# Reading a nanobody interface, one mutation at a time

## How the starting design sits

The target is a DUF3870 domain-containing protein from bacteria. The binder is a nanobody, a single antibody domain that grips its target mainly through three loops, CDR1, CDR2 and CDR3. Every structure and every binding outcome described here is a computer prediction; nothing has been measured in a laboratory. Residues are numbered sequentially along each chain shown.

Target sequence: MKKDLVFISGYAKLPGGISAADIYTSVGIGVLVSRSTGEILEADCTLVTDVGRKFIKSILVGKNLRDFVAIEEDINDNYFGPARKALVSATKKCHEKYISIIEGLETRDY

Starting nanobody sequence: QVQLVESGGGLVQVGGSLRLSCVVSGSVKRIPNMGWYRQAPGKRREMVADIVSKGSSFYAGSVKGRFTISRDNAKKTSYLQMNNVKPEDTGVYYCRLNHWDRYWGQGTQVTVSS

The two are predicted to dock like this:
Amino acid sequence: MKKDLVFISGYAKLPGGISAADIYTSVGIGVLVSRSTGEILEADCTLVTDVGRKFIKSILVGKNLRDFVAIEEDINDNYFGPARKALVSATKKCHEKYISIIEGLETRDY
Amino acid sequence: QVQLVESGGGLVQVGGSLRLSCVVSGSVKRIPNMGWYRQAPGKRREMVADIVSKGSSFYAGSVKGRFTISRDNAKKTSYLQMNNVKPEDTGVYYCRLNHWDRYWGQGTQVTVSS
Repeated sequence: MKKDLVFISGYAKLPGGISAADIYTSVGIGVLVSRSTGEILEADCTLVTDVGRKFIKSILVGKNLRDFVAIEEDINDNYFGPARKALVSATKKCHEKYISIIEGLETRDY
Repeated sequence: QVQLVESGGGLVQVGGSLRLSCVVSGSVKRIPNMGWYRQAPGKRREMVADIVSKGSSFYAGSVKGRFTISRDNAKKTSYLQMNNVKPEDTGVYYCRLNHWDRYWGQGTQVTVSS
């Protein structure tokens, strides 16, 4: 029996330009999503600061993962840190995985 | 290279109908989802509807029951059937494949007149 709530995660490399080799190599986004509606019910990310994690959570929760553009625009308009592009990329991967899931393909995509 | 061309916009009376088309051209193997967005002057673009290749569709609450999205996978075409249109449906309508990093095109203007 398939549950309606599914966990989806996506990871993306942090951009160069901050150049400390030992700070971060990637940022992750995790979301709990309704399979049937695409609504994001819970979200977290691997940003170091609690304020950053809470802010990204506030952008994601309540949005629909089918509508990646709305998420992309909010991050681009309101996030001014070095992880911005990586956060957009990580959420794009979550969106793409969600689309694969509702197409019935995800169990084989690795 | 992939291109998207929207068409079918125009002037329509309140309560009327209009059908928009979006044709995808170029070399693309698989189109997981096709979506329609709209933008009224001074407002953000908003998602109107999308449809995945297996036929599951999603509608914004403001258009549910009035608009129908469909796709023809062989023609790489998406259609938005707009029925019972309202003044708030006025705007530029864009199609998009959400897996690409492409600029928004010019779209197709829909104007609902009373």

The nanobody covers a surface built from target helices and a nearby loop. CDR2 does much of the work. Its Asp50 forms a salt bridge with the target's Arg66, Phe58 lies against target Asn64 and Arg66, and Val52 nestles among target Ile99, Ile102 and Glu103. Ser53 and Lys54 hydrogen-bond to Glu103, while the backbone of Ser56 bonds to Arg66.

From CDR1, Arg30 pairs with target Glu103 and Asn33 touches Ile99. In CDR3, Arg96 and Asp101 form salt bridges with target Glu72 and Lys92. The framework helps too: Arg44 faces an acidic cluster of Glu73, Asp74 and Asp77, and Tyr37 hydrogen-bonds to Asp67. The site therefore mixes charged patches with a greasy strip around Ile99 and Ile102.

Each step below changes the parent sequence, meaning the best design so far.

## CDR2 beside Arg66

Step 1 is Asp50Pro. Predicted affinity decreases sharply, and the parent sequence stays as it is. In the parent, Asp50 rests against target Arg66 and pairs with its positive charge. Proline has no charge to offer, which probably matters here, and the model no longer finds a placement it can trust.

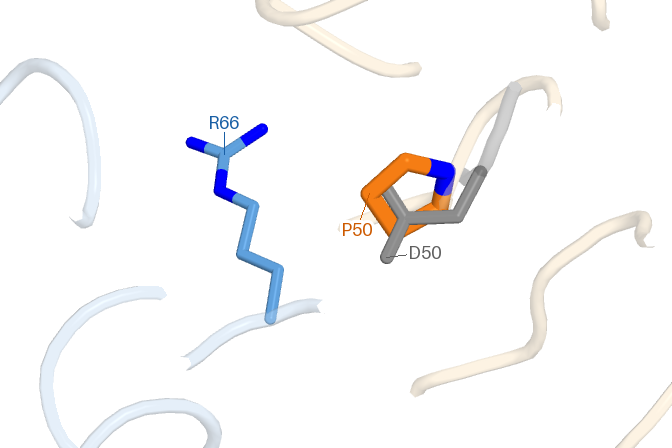
Close-up of Asp50Pro beside target Arg66, with the old side chain in gray, the new one in orange and the target residue in blue. The close-ups each come from a single predicted structure, whose polar contacts are dashed; the text counts only contacts that most of the models share.

Step 2 combines Asp50Tyr/Val52Lys/Arg96Leu. This variant is expected to be a far weaker binder, so it is set aside. The parent's Asp50 pairs with Arg66, Val52 sits against Ile99, Ile102 and Glu103, and Arg96 lies on Val69 while pairing with Glu72. The variant has no reliable predicted placement. Two salt-bridging side chains disappear and a charged lysine replaces a greasy valine, any of which could hurt; the step cannot say which does.

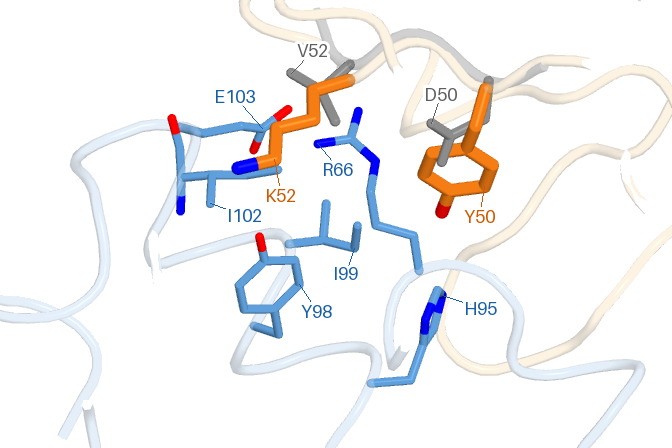
Close-up of Asp50Tyr and Val52Lys, laid onto the parent's pose, near target Arg66, His95, Tyr98, Ile99, Ile102 and Glu103.

Step 3 brings Asp50Glu/Ser56Asn. Again there is a large drop in predicted affinity, and the parent sequence is kept. Glutamate retains the negative charge of Asp50 but is longer, while asparagine is bulkier than the serine whose backbone bonds to Arg66. The prediction gives no dependable contacts for either newcomer. One plausible reading is that this corner is sensitive to size as well as charge, though the two mutations are not separated.

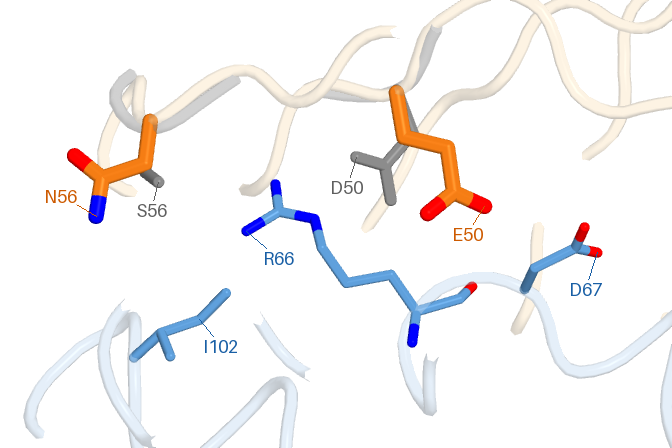
Close-up of Asp50Glu and Ser56Asn, laid onto the parent's pose, near target Arg66, Asp67 and Ile102.

Step 4 is a single mutation, Phe58Val. The variant is expected to be a much weaker binder, and the parent remains unchanged. Phe58 spreads its aromatic ring against target Asn64 and Arg66. Valine is also greasy, but it is smaller and has no ring, so the likely loss is contact surface. The predicted placement is no longer trustworthy.

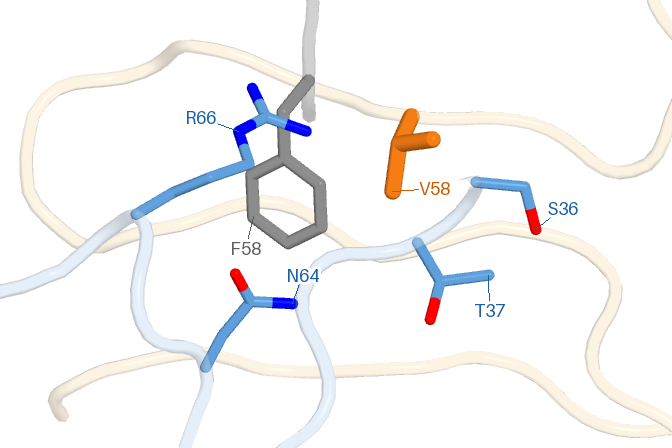
Close-up of Phe58Val with target Ser36, Thr37, Asn64 and Arg66.

## CDR1 position 33 and the CDR2 loop

Step 5 is Asn33Gln, and predicted affinity increases by a large margin. The mutation is carried forward. Asn33 only touches target Ile99. Gln33 keeps that contact and adds two hydrogen bonds from its side chain, one to the backbone of Arg66 and one to His95. Glutamine has the same amide group as asparagine on a longer arm, which probably lets it reach these partners.

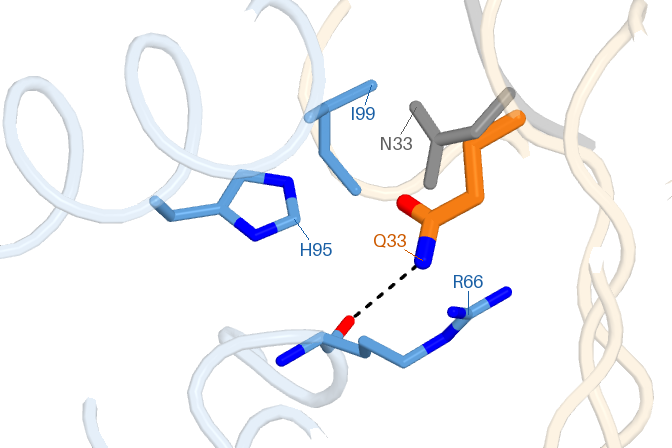
Close-up of Asn33Gln with target Arg66, His95 and Ile99.

Step 6, Ser53Leu/Phe58Glu, starts from this Gln33 parent. Predicted affinity decreases sharply, and neither mutation is kept. Ser53 bonds to target Glu103 through both its backbone and its side chain; Leu53 retains only the backbone bond. At position 58, glutamate still touches Arg66 but loses Asn64. Leucine cannot hydrogen-bond through its side chain, and glutamate lacks an aromatic ring, so both changes may contribute.

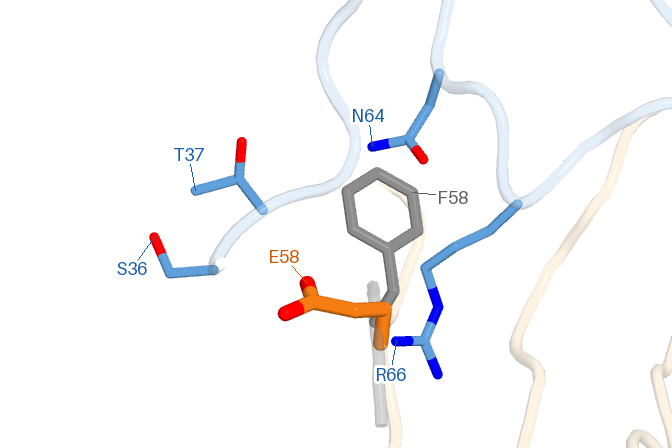
Close-up of Phe58Glu with target Ser36, Thr37, Asn64 and Arg66.

Step 7 joins Lys54Gly/Phe58Val/His99Ser. The result is expected to be a far weaker binder, and the parent stands. Lys54 bonds to Glu103 through both its backbone and its side chain; Gly54, which has no side chain, makes no lasting contact. Val58 keeps Arg66 but not Asn64. His99, which has only slight contact with Lys92 and Glu96, gives way to a serine with none. The whole nanobody also sits differently, so these losses cannot be pinned on individual mutations.

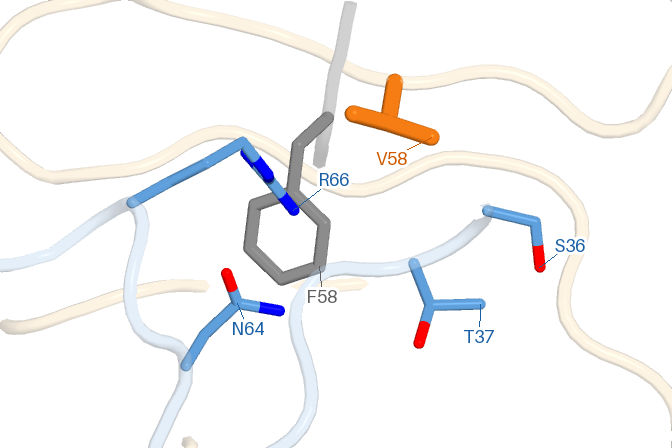
Close-up of Phe58Val with target Ser36, Thr37, Asn64 and Arg66.

Step 8 tests Gln33Glu/Val52Asn. Predicted affinity falls steeply, leaving the parent sequence in place. Gln33 bonds to His95 and to the backbone of Arg66, and Val52 lies along Ile99, Ile102 and Glu103. Glutamate turns a neutral amide into a negative charge, and asparagine puts a polar group beside two isoleucines. Either could be unfavorable, but no believable placement remains from which to judge.

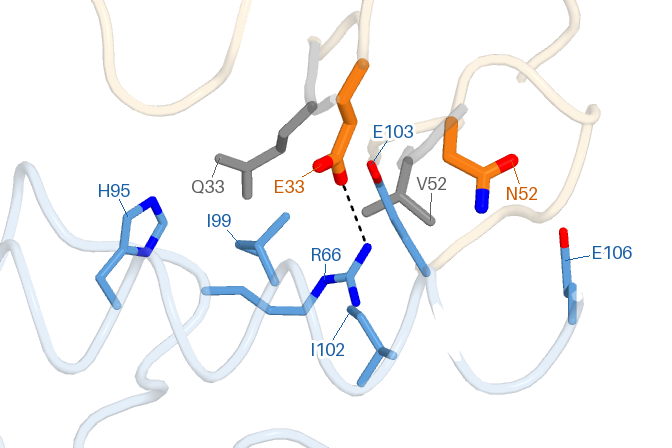
Close-up of Gln33Glu and Val52Asn with target Arg66, His95, Ile99, Ile102, Glu103 and Glu106.

Step 9 is Ser56Tyr alone. The variant is expected to be a weaker binder, by a plain margin rather than a drastic one, and it is not adopted. Ser56 hydrogen-bonds to Arg66 through both backbone and side chain. Tyr56 loses both bonds and makes only fleeting contact with Arg66 and Ile102. Farther away, framework Arg44 loses a bond to the backbone of Glu73. The bulk of tyrosine probably suits this small serine's place poorly.

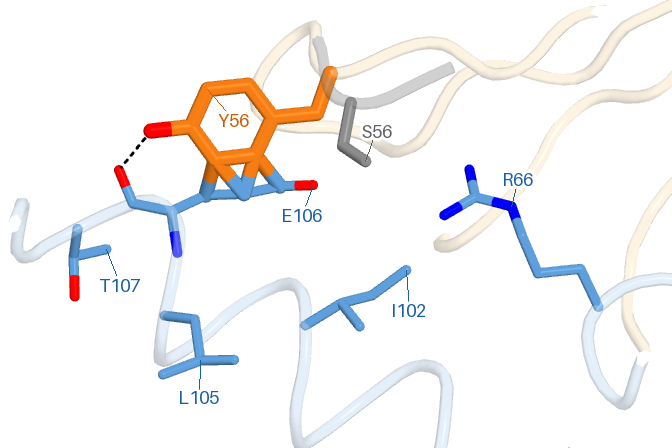
Close-up of Ser56Tyr with target Arg66, Ile102, Leu105, Glu106 and Thr107.

## CDR1, CDR2 and CDR3 around Ile99

Step 10 pairs Pro32Arg/Asn98Leu. Predicted affinity is essentially unchanged, so the parent sequence is retained. Arg32 gains a hydrogen bond to target Ser100 and a salt bridge with Glu103, where proline has only slight contact. Leu98 keeps Asn98's contact with His95 and adds Ile99. Meanwhile, Gln33 loses its contact with Ile99, the backbones of Lys54 and Ser56 lose their bonds to Glu103 and Arg66, and Asp101 ends up near the like-charged Glu72. Gains and losses may roughly cancel.

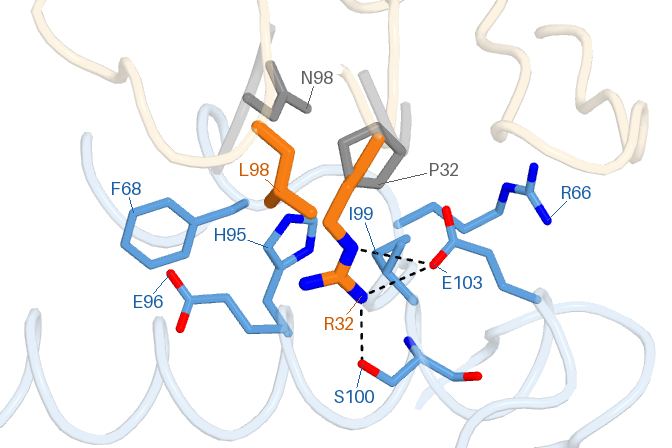
Close-up of Pro32Arg and Asn98Leu with target Arg66, Phe68, His95, Glu96, Ile99, Ser100 and Glu103.

Step 11 is Val52Ile/Lys54Glu/Phe58Val. A severe loss of predicted affinity follows, and the parent does not change. Isoleucine resembles the valine it replaces, but Lys54Glu reverses a charge next to target Glu103, where two negative charges would repel. Phe58Val again removes an aromatic ring. No trustworthy placement survives, and the share owed to each mutation remains unknown.

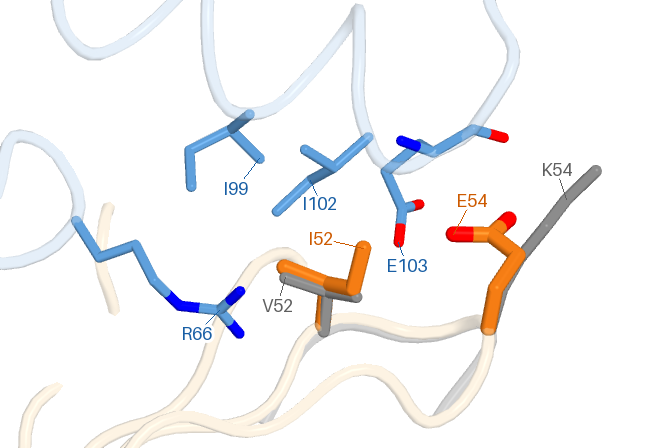
Close-up of Val52Ile and Lys54Glu, laid onto the parent's pose, with target Arg66, Ile99, Ile102 and Glu103.

Step 12 combines Val52Ile/Gly55Ser/Arg102Tyr. This time predicted affinity increases plainly, and all three mutations enter the parent sequence. Ile52 keeps Ile99 and Ile102 and touches Arg66 instead of Glu103. Tyr102 gives up Arg102's salt bridge with Glu72 but rests on both Phe68 and Glu72. Position 55 has no lasting contact before or after. The gain comes despite lost hydrogen bonds from Ser53 and the Lys54 backbone to Glu103. Added greasy and aromatic surface may compensate, but the credit cannot be divided.

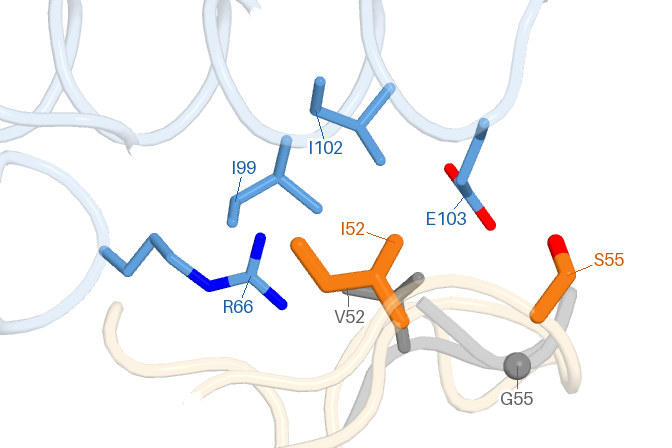
Close-up of Val52Ile and Gly55Ser with target Arg66, Ile99, Ile102 and Glu103.

Step 13 introduces Pro32Arg/Asn98Tyr into this updated parent. The variant is expected to be a stronger binder, again by a plain margin, and both mutations are carried forward. Arg32 keeps proline's contact with Glu103 while adding a salt bridge to it and a hydrogen bond to Ser100. Asn98 has no steady partner in this parent, whereas Tyr98 lies against Glu96 and Ile99. Nearby, Tyr102 gains contact with His95 and Glu96, including a hydrogen bond to Glu96. Opposite charges at position 32 and a larger aromatic surface at 98 both fit the improvement, without showing which matters more.

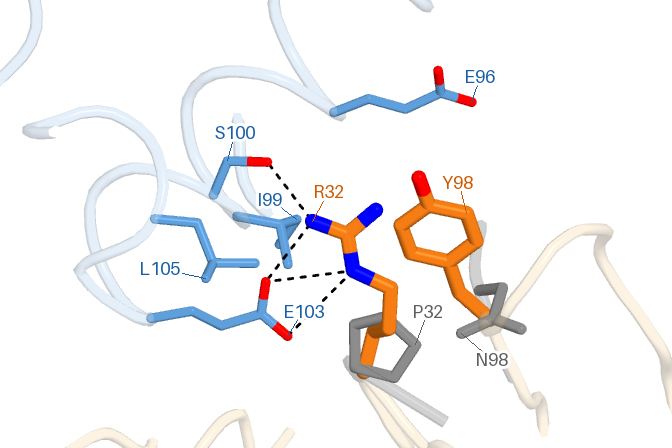
Close-up of Pro32Arg and Asn98Tyr with target Glu96, Ile99, Ser100, Glu103 and Leu105.

Step 14 is Ser57Pro/Tyr98Phe. Predicted affinity holds about level, and the parent sequence stays. Phe98 touches the same Glu96 and Ile99 as Tyr98, lacking only the hydroxyl group. Position 57 merely grazes Arg66 in either form, and Arg32 picks up a contact with Ile99. The shared aromatic ring probably explains why so little changes at position 98.

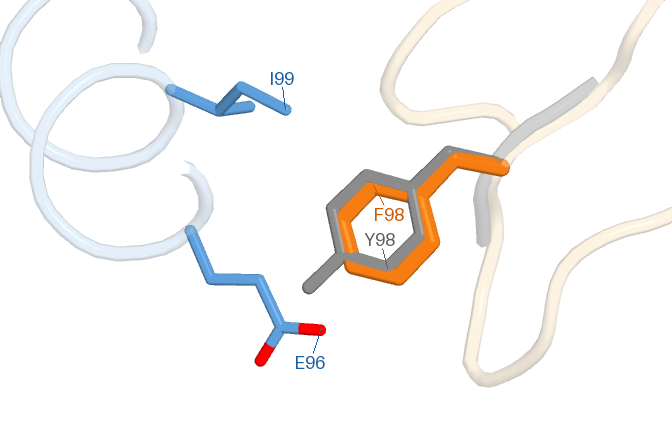
Close-up of Tyr98Phe with target Glu96 and Ile99.

## CDR2 and its neighbors again

Step 15 changes one residue, Ile52Met. The variant is expected to be a weaker binder, by a plain margin, and is not kept. Met52 still reaches Ile99 and Ile102 and adds Glu103 and Glu106, but leaves Arg66. Lys54 and Ser56 also gain contact with Glu106. Against this, Gln33 loses Ile99, Asp50 loses its close contact with Arg66, and Tyr102 loses its hydrogen bond to Glu96. Methionine's longer, more flexible chain may fit less neatly here; more contacts at one position do not guarantee a better interface.

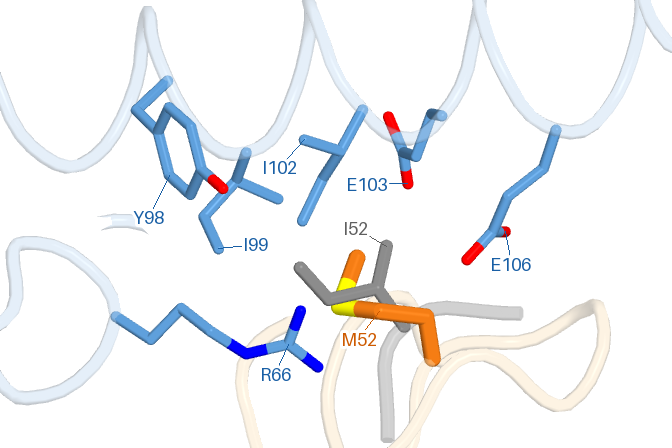
Close-up of Ile52Met with target Arg66, Tyr98, Ile99, Ile102, Glu103 and Glu106.

Step 16 bundles Asp50Val/Ser56Tyr/Tyr102Asn. Predicted affinity collapses, and the parent is untouched. It loses Asp50's charge opposite Arg66, Ser56's two bonds to that same residue, and Tyr102's aromatic contact with Lys92, His95 and Glu96. Each loss is a reasonable suspect, but the variant has no dependable placement and the three are not separated.

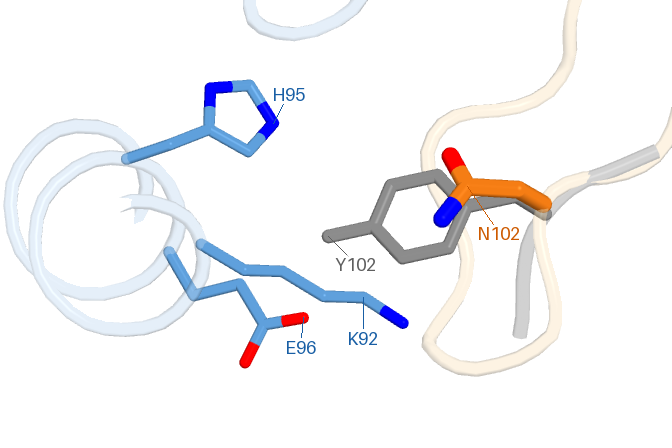
Close-up of Tyr102Asn, laid onto the parent's pose, with target Lys92, His95 and Glu96.

Step 17 is Ser57Pro/Phe58Val. It is expected to be a weaker binder, though the drop is not among the largest, and the parent sequence remains. Val58 exchanges Asn64 for Thr37 while still touching Arg66, and Pro57 loses even the slight contact of Ser57. Ser56's side-chain bond to Arg66 and Tyr102's contact with Glu96 also go, while Arg32 gains Ile99. Valine's smaller surface is again a likely factor, though Ser57Pro may contribute.

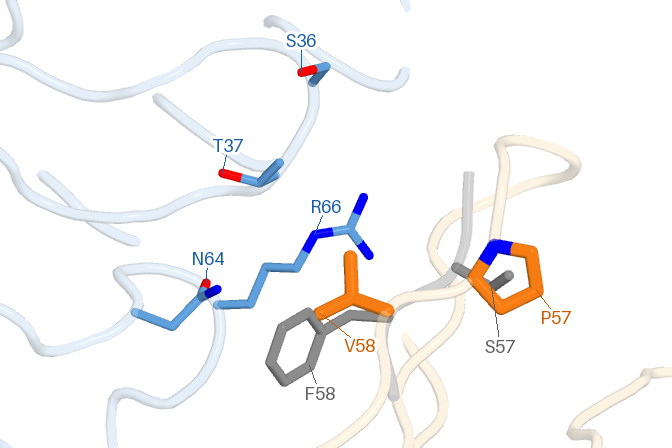
Close-up of Ser57Pro and Phe58Val with target Ser36, Thr37, Asn64 and Arg66.

## The complete interface

The best design is the parent left by step 13. It carries Pro32Arg, Asn33Gln, Val52Ile, Gly55Ser, Asn98Tyr and Arg102Tyr, and its predicted affinity is far higher than that of the starting design.

Final nanobody sequence: QVQLVESGGGLVQVGGSLRLSCVVSGSVKRIRQMGWYRQAPGKRREMVADIISKSSSFYAGSVKGRFTISRDNAKKTSYLQMNNVKPEDTGVYYCRLYHWDYYWGQGTQVTVSS

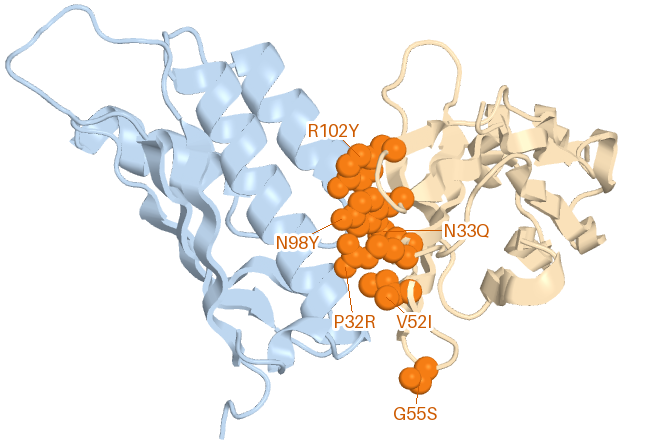
The whole final complex, with the target in pale blue, the nanobody in pale orange and the side chains that differ from the start as orange spheres.

## What this target wants from a binder

The predictions favor a small acidic residue at position 50, facing target Arg66. All four replacements tried there fare much worse, although only proline is tested alone. Glutamate's failure, alongside Ser56Asn, hints that negative charge by itself may not be enough. Position 56 favors a small serine: tyrosine alone weakens the prediction. Position 58 favors the broad ring of phenylalanine, since valine alone is costly and every combination that removes the ring also loses.

Around Ile99 and Ile102, position 52 favors a compact, branched greasy side chain. Isoleucine belongs to an improving combination, while methionine alone is worse; lysine and asparagine appear only in failing combinations. At position 33, glutamine's long neutral amide brings the clearest single gain.

Position 98 seems to want an aromatic ring, with or without a hydroxyl, and tyrosine at 102 suits the surface near His95 and Glu96. Arginine at 32 complements Glu103, but its benefit is never isolated from changes at 98. Arg30 and Arg44 also face acidic target residues; they are never varied, so their importance is inferred from contacts alone.

The predictions advise against disturbing Asp50 or trimming Phe58, and against crowding Ser56. Placing negative charge near Glu103 or polar groups against the isoleucines also looks risky, though those warnings rest on combined mutations.